# Binder edits against a thioesterase domain-containing protein

The target is a thioesterase domain-containing protein from Rhodobacterales.

Target sequence: MIAIETAQDFLKDNFAQWILDMGIEVTDMSDDGATLEIPITPHIERVGGIVCGQALSSLADTAMVFACFSAMDGFKPVATTNLETRFLSGAKGERITCAARVIKQGRSLIFCEATLTAMPSARAVASASATFFVPN

Starting minibinder sequence: GLPIVTDADQQETVLDAIFDNQDFKDANATIKNKEERTLTLKDKDGKTFTVVMEASYPGDKKPELNYTLTLDVEHDGKLYLFNLIFH

This is the structural model for those sequences.
């Protein structure tokens, strides 16, 4: 199982600066899942104080990638083949928590889902799903 | 036109056939940003199929990660459309 500190280091070393500028932290790594979190700050809010959809989708994609790393027990190249984000409620609060998990691991396709929750209210603000290809 | 495959098992089989193929590996290693290449490949059963590939990445040198690969595949009378965003 990948340690949280190791996953955080990989994130800092390998992801684009604009992703890192959201303040992403890895808060949990499990056997087939990962939880990532961002603070809600003005640079990811739309006018009116709602977190923009681009930030939510980017967080979900990243979290599901880390769920893939957990399921593979390692950092291999993964390619997002599709990503769907369903926006459920306006995202307000102090932080967004994204819990991602693998729902099916085939030979080279991994199917994931994620739930995005605004904290501290615990309001579900988005759900996401994605498919990843892992070359062998 | 030819039917577009959405079945995950068929998609997985075709992706494996592409990424296991040495001619594809060689093309992927050398393809330039925004270059389109057409490849004729053989699967493990000896069946010929075509791949139109295009890579997208920042800068002059293709990275090992953080690139996008678009694959338009015609295999066995069916179409497969992939947009692979590598992390």
């Amino acid at each position: 199982m990948i340690a949280i500190e190791t996953a955080q280091d990989f994130l800092k070393d390998n992801f684009a600066q604009w992703i890192l500028d959201m303040g992403i932290e890895v808060t949990d790594m499990s056997d087939d899942g990962a939880t990532l979190e961002i603070p809600i700050t003005p640079h990811i809010e739309r006018v009116g104080g709602i977190v923009c959809g681009q930030a939510l989708s980017s967080l979900a994609d990243t979290a599901m990638v880390f769920a893939c790393f957990s399921a593979m027990d390692g950092f291999k190249p993964v390619a997002t083949t599709n990503l769907e984000t369903r926006f459920l409620s306006g995202a307000k609060g102090e932080r967004i928590t994204c819990a991602a998990r693998v729902i099916k691991q085939g030979r080279s396709l991994i199917f994931c889902e994620a739930t995005l929750t605004a904290m501290p209210s615990a309001r579900a603000v988005a759900s996401a799903s994605a498919t990843f290809f892992v070359p062998n | 036109g030819l039917p577009i495959v959405t079945d995950a098992d068929q998609q997985e089989t075709v992706l494996d056939a592409i990424f296991d193929n040495q001619d594809f590996k060689d093309a992927n290693a050398t393809i330039k940003n925004k270059e389109e290449r057409t490849l004729t490949l053989k699967d493990k059963d000896g069946k010929t199929f075509t791949v139109v590939m295009e890579a997208s990445y920042p800068g002059d040198k293709k990275p090992e990660l953080n690139y996008t690969l678009t694959l338009d595949v015609e295999h066995d009378g069916k179409l497969y459309l992939f947009n692979l965003i590598f992390h």

All structures and changes in binding described here are computational predictions, unconfirmed by measurement.

## N83Y

The binder is modified through N83Y, and its predicted affinity falls. Binder Asn83, on strand 4, only grazes target Thr80 and Thr81. With tyrosine there, the binder cannot be placed reliably on the target, so no new contacts are available to explain the loss. The starting design remains the baseline.

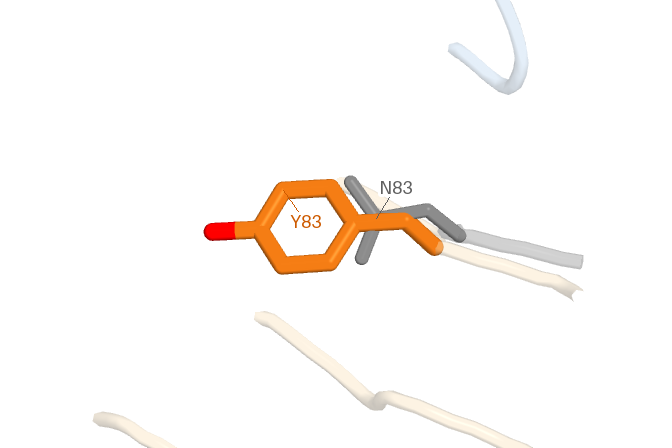
Close-up of N83Y, with the old side chain gray and the new one orange; target residues, blue in these views, are too distant to appear here. These views use one predicted model apiece and draw its polar contacts as dashes; the text counts only contacts that most of the models share.

## L65F, N66A and I85A

As a result of L65F, N66A and I85A, predicted affinity is essentially neither gained nor lost. In a binder loop, Phe65 keeps the leucine's contact with target Pro77 and adds Phe10 and Lys76. Binder position 66, on strand 3, stays at the fringe of target Asn14, and Ala85, on strand 4, retains the backbone hydrogen bond to target Thr80. Elsewhere, binder Ala8 loses its contact with target Phe111, which may offset the added packing. The edits are not kept.

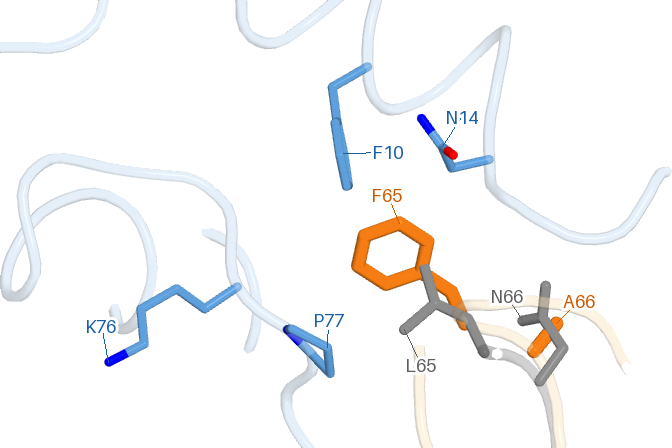
L65F and N66A beside target Phe10, Asn14, Lys76 and Pro77.

## L15F

When L15F is put into the binder, predicted affinity falls sharply. Binder Leu15, on helix 1, rests against target Phe133, whereas the variant has no dependable bound structure. Both side chains are hydrophobic, so the likely problem is shape: a larger, rigid ring may not fit where the branched leucine does. Leu15 stays.

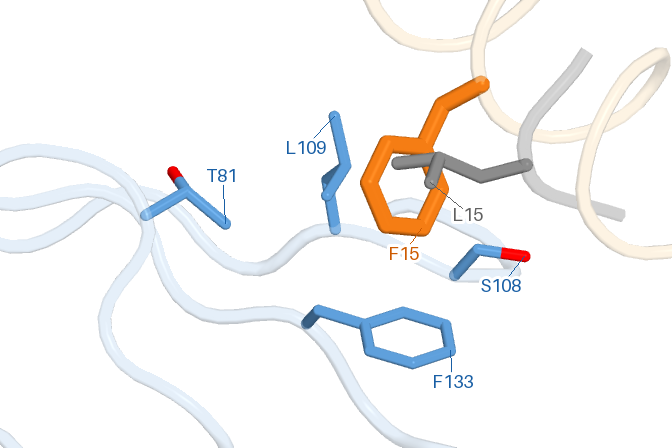
L15F among target Thr81, Ser108, Leu109 and Phe133.

## L65R

With L65R in place, the baseline is predicted to be outperformed as a binder. Leu65 in the binder loop contacts only target Pro77. Arg65 preserves that contact, reaches target Phe10 and donates a hydrogen bond to the backbone of target Phe75. Arginine plausibly suits this site because its aliphatic stem can lie against nonpolar rings while its guanidinium tip engages an exposed carbonyl. L65R enters the baseline.

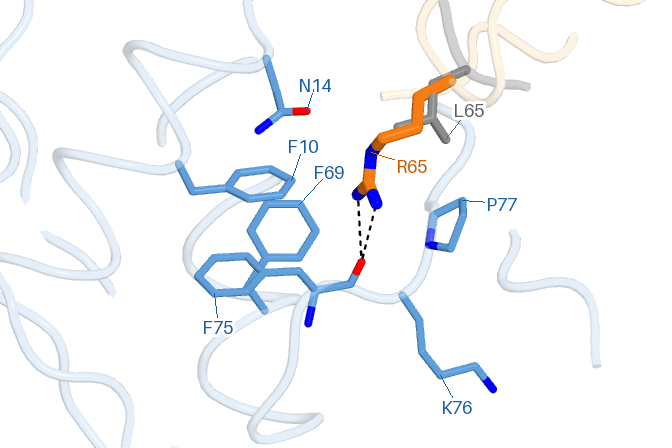
L65R with target Phe10, Asn14, Phe69, Phe75, Lys76 and Pro77.

## N83Y with Arg65 present

The N83Y variant of the new baseline shows a predicted loss of affinity. This time the complex can be modelled, and binder Tyr83 makes only the marginal contact with target Thr80 and Thr81 that asparagine makes. The ring adds no packing against the target, although the contacts do not explain why it does worse. Asn83 is retained.

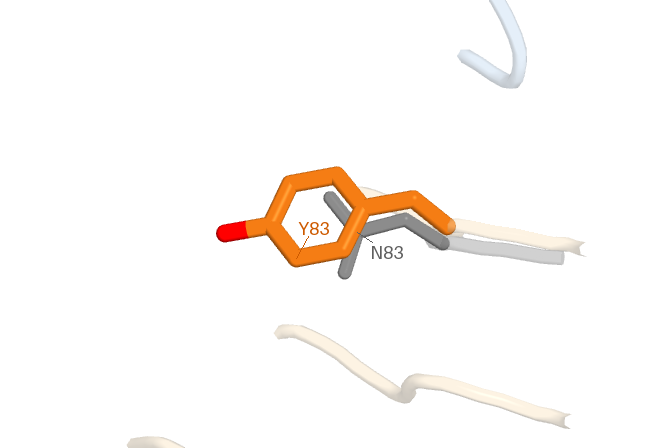
N83Y, with no target residue near enough to be drawn.

## F86W

The predicted consequence of F86W for complex formation is a gain. Binder Phe86, on strand 4, lies against target Ala79 and Pro135. Trp86 holds both and extends to target Pro77, Val78 and Phe133. The larger indole appears to cover this hydrophobic surface more fully than a phenyl ring does. F86W joins L65R in the baseline.

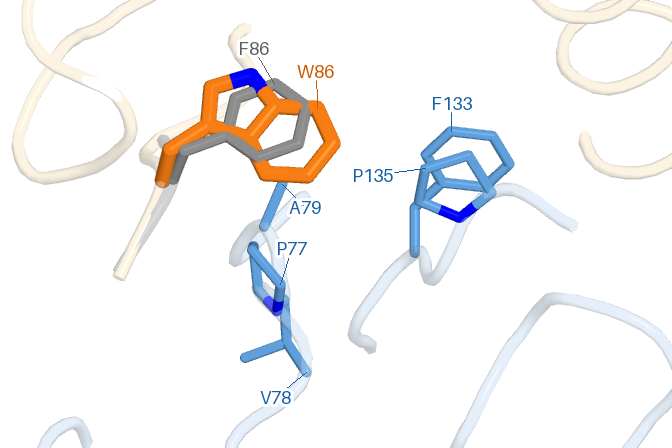
F86W against target Pro77, Val78, Ala79, Phe133 and Pro135.

## P58K

P58K modifies the binder, and its computed affinity falls. Neither proline nor lysine at this binder loop position makes a lasting contact with the target, so the interface offers no explanation. Proline restricts the backbone, and its removal may loosen the loop. The baseline keeps Pro58.

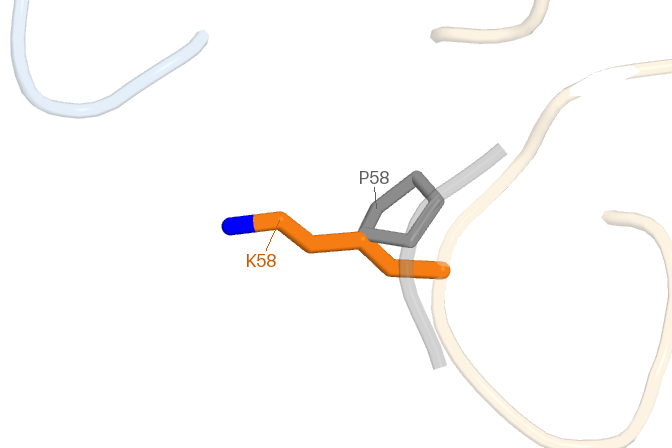
P58K, with no target residue within drawing range.

## E12A, L15V and I85A

As a result of E12A, L15V and I85A, much predicted affinity is lost. In the baseline, binder Glu12 on helix 1 forms a salt bridge with target Arg107 and hydrogen bonds to the backbone of Arg107, Ser108 and Leu109. Binder Leu15 meets target Phe133, and the Ile85 backbone pairs with target Thr80. The variant yields no reliable binding mode. Removing the carboxylate and shortening the leucine could both unseat the helix, but their effects are not separated here. The edits are discarded.

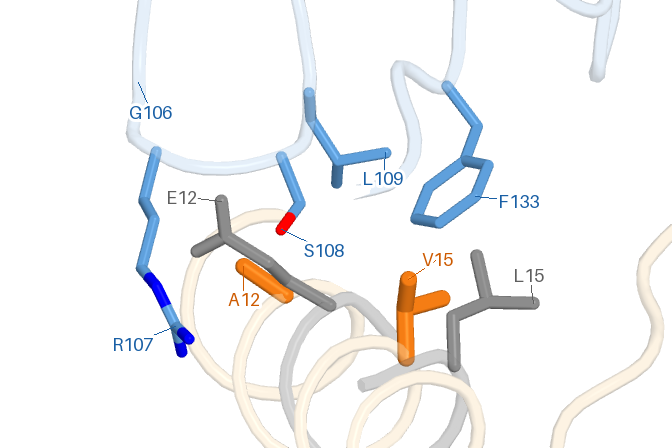
E12A and L15V near target Gly106, Arg107, Ser108, Leu109 and Phe133.

## E12A

When E12A alone is introduced, predicted affinity drops steeply. Binder Ala12 still touches target Leu109, but loses the backbone hydrogen bonds along with the salt bridge and packing at target Arg107. Binder Asp20 forms a new salt bridge with Arg107 without rescuing the variant. This suggests that Glu12 supplies more than charge, by placing a carboxylate where the target's backbone amides can bind it. Glu12 stays.

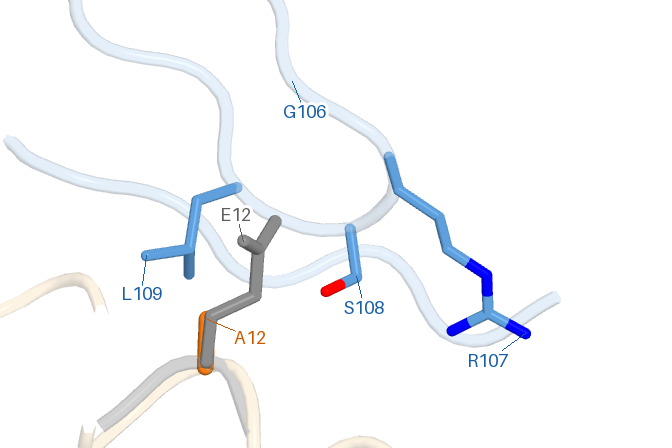
E12A beside target Gly106, Arg107, Ser108 and Leu109.

## T13D

With T13D, the variant is expected roughly to match the baseline as a binder. Thr13, on binder helix 1, makes only slight contact with target Arg107 in the baseline, while Asp13 forms a salt bridge with it. That arginine already pairs with binder Glu12 and Asp16, so another acid may add little by itself. The baseline is unchanged.

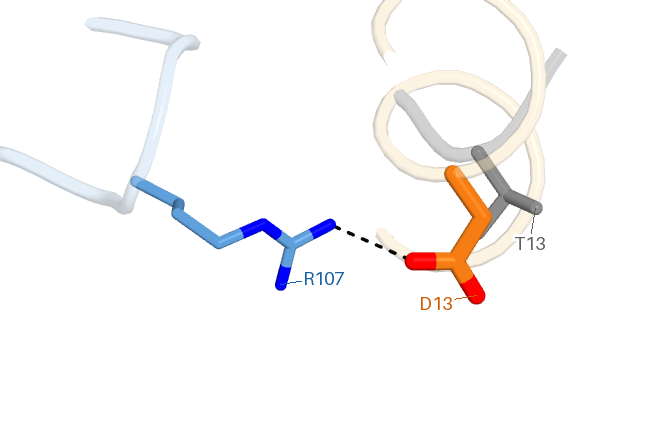
T13D next to target Arg107.

## A8W, E12Y and D16Y

The variant carrying A8W, E12Y and D16Y shows a large predicted loss of affinity. On binder helix 1, Ala8 ordinarily sits against target Phe111, Glu12 grips the Arg107 loop, and Asp16 forms a salt bridge to target Arg107 and a hydrogen bond to Ser108. With aromatics at these positions, no trustworthy complex emerges. Losing Glu12 could be enough, given E12A, but the added bulk and the missing Asp16 may contribute. None of the edits is kept.

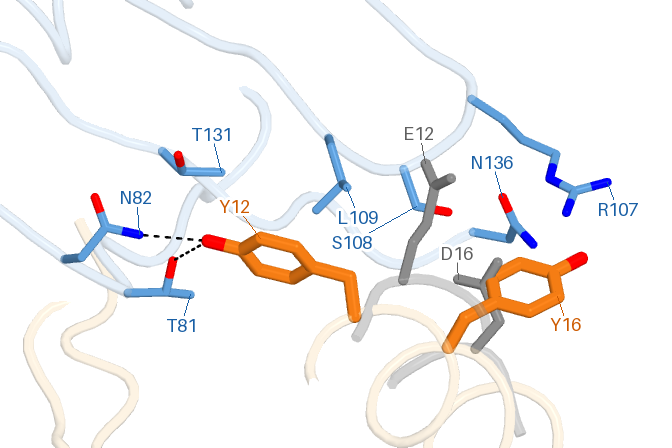
E12Y and D16Y with target residues including Arg107, Ser108, Leu109 and Asn136.

## A8P, Q10A and E54S

Together, A8P, Q10A and E54S make little predicted difference to complex formation. Binder Pro8 packs against target Phe111 as alanine does, consistent with both being compact and nonpolar. Binder positions 10, on helix 1, and 54, on strand 2, have no persistent target contact before or after editing. The baseline stands.

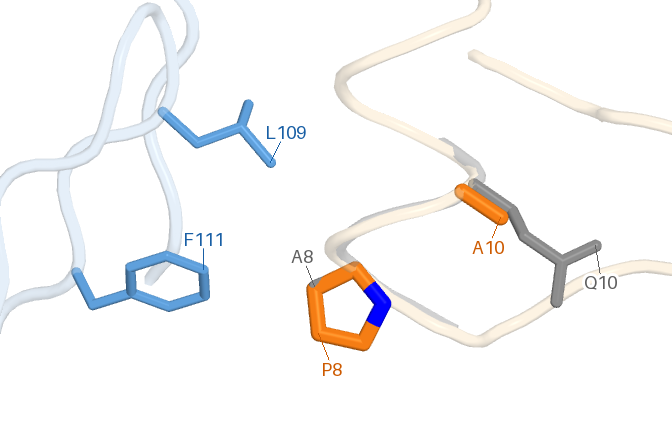
A8P and Q10A, shown with target Leu109 and Phe111.

## A8P, T13D and I18V

The binder is modified through A8P, T13D and I18V, and its predicted affinity holds about steady. All three lie on helix 1. Pro8 maintains the contact with target Phe111, Asp13 gains the salt bridge to target Arg107, and neither isoleucine nor valine at position 18 engages the target consistently. As with T13D alone, the extra charge pair brings no evident benefit. The variant is set aside.

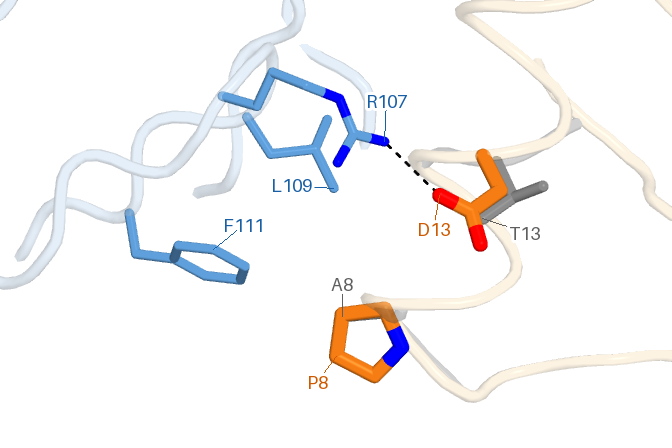
A8P and T13D with target Arg107, Leu109 and Phe111.

## A8I, E54Q and I85G

As a result of A8I, E54Q and I85G, little modelled affinity is gained or lost. Binder Ile8 still meets target Phe111, and Gln54 makes no stable target contact. Binder Gly85 keeps the hydrogen bond to target Thr80, which runs between backbones and needs no side chain. That probably explains the tolerance at position 85. These edits are not carried forward.

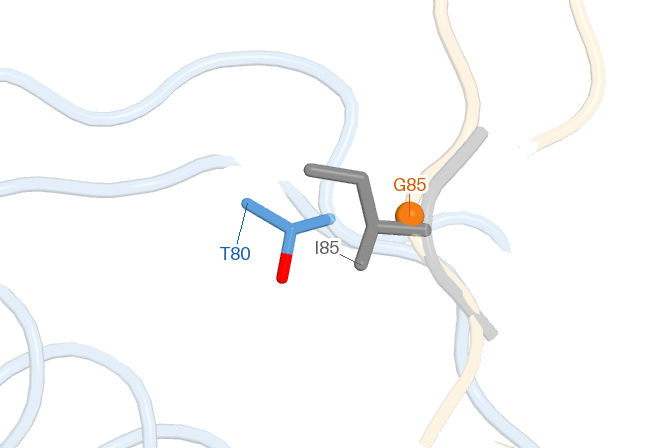
I85G opposite target Thr80.

## A8P, T13D and E54S

When A8P, T13D and E54S are put into the binder, predicted affinity rises. Binder Pro8 takes over the alanine's packing against target Phe111, Asp13 turns a glancing contact with target Arg107 into a salt bridge, and Ser54 has no steady partner on the target. Each edit has already appeared in a neutral variant with the same contacts, so those contacts do not explain the gain and no single edit can be credited. Small effects may add up. All three enter the baseline.

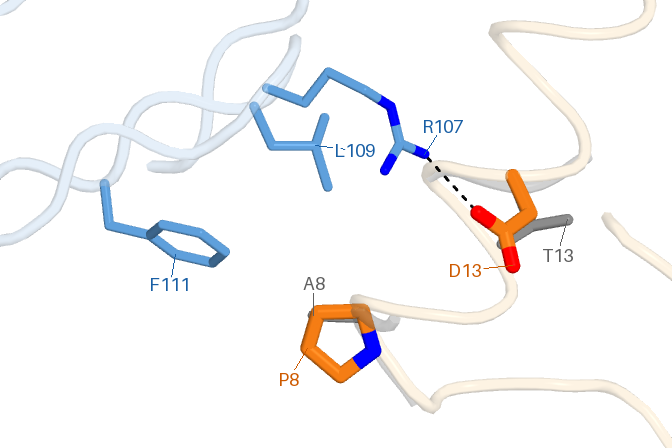
A8P and T13D alongside target Arg107, Leu109 and Phe111.

## R65M, I85Q and W86F

If R65M, I85Q and W86F are made, the baseline is predicted to be by far the better binder. Binder Met65 packs against target Phe10, Lys76 and Pro77 but lacks arginine's hydrogen bond to Phe75. Binder Phe86 gives up tryptophan's contact with target Phe133, while Gln85 preserves the backbone pairing with Thr80. Binder Asn66 also loses a hydrogen bond to the backbone of target Asn14. The decline fits the removal of two individually favorable residues, Arg65 and Trp86, though each edit's share is unknown. The variant is rejected.

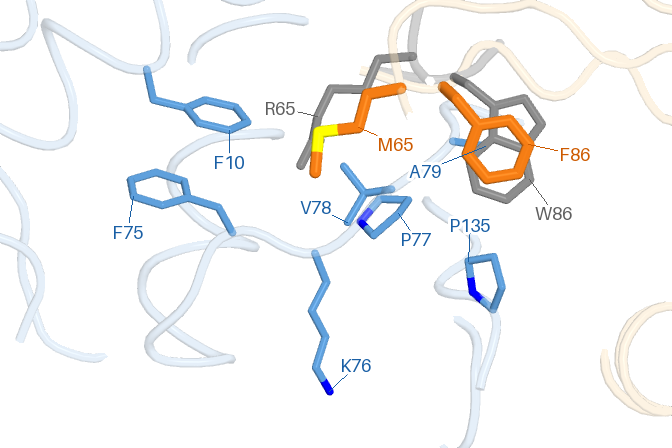
W86F and R65M with target residues including Phe10, Phe75, Pro77, Ala79 and Pro135.

## Final design: A8P, T13D, E54S, L65R and F86W

The best design carries these five edits. Its interface is modelled with confidence, and it is predicted to bind far better than the starting design.

Final sequence: GLPIVTDPDQQEDVLDAIFDNQDFKDANATIKNKEERTLTLKDKDGKTFTVVMSASYPGDKKPERNYTLTLDVEHDGKLYLFNLIWH

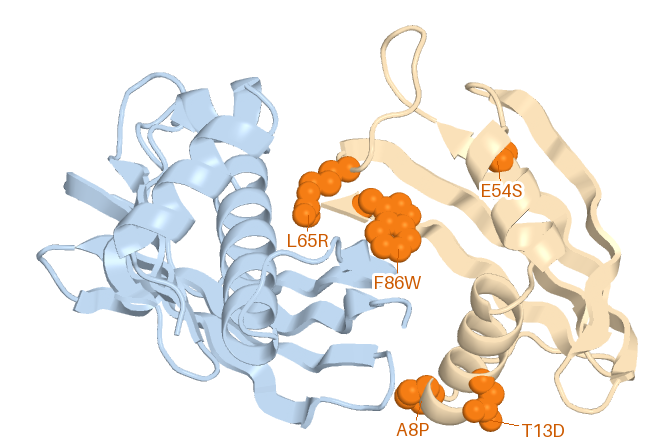
The whole final complex, with the target pale blue, the binder pale orange and the side chains that differ from the start as orange spheres.

## What the predictions favor

On binder helix 1, the predictions favor acidic side chains facing the target's Arg107 loop. Glu12 has the clearest support, combining a salt bridge with hydrogen bonds to the target backbone. Asp16 and Asp13 also pair with Arg107, although adding Asp13 alone is neutral. The helix's nonpolar contacts come from Leu15 against target Phe133, Phe19 against Phe133 and Pro135, and position 8 against Phe111, where alanine, proline and isoleucine all appear acceptable.

Binder strand 4 pairs with target Thr80 and Val78 through the backbones of Ile85 and His87, and the side chain at 85 seems to matter little. Position 86 favors tryptophan across the neighboring hydrophobic surface. Loop position 65 favors arginine, which both packs and hydrogen bonds to the backbone of target Phe75.

The predictions argue against removing binder Glu12, crowding helix 1 with aromatics, especially at position 15, placing tyrosine at 83, or exchanging Pro58 for lysine. Larger side chains are favored at 65 and 86, where they keep the existing contacts and reach additional partners on the target.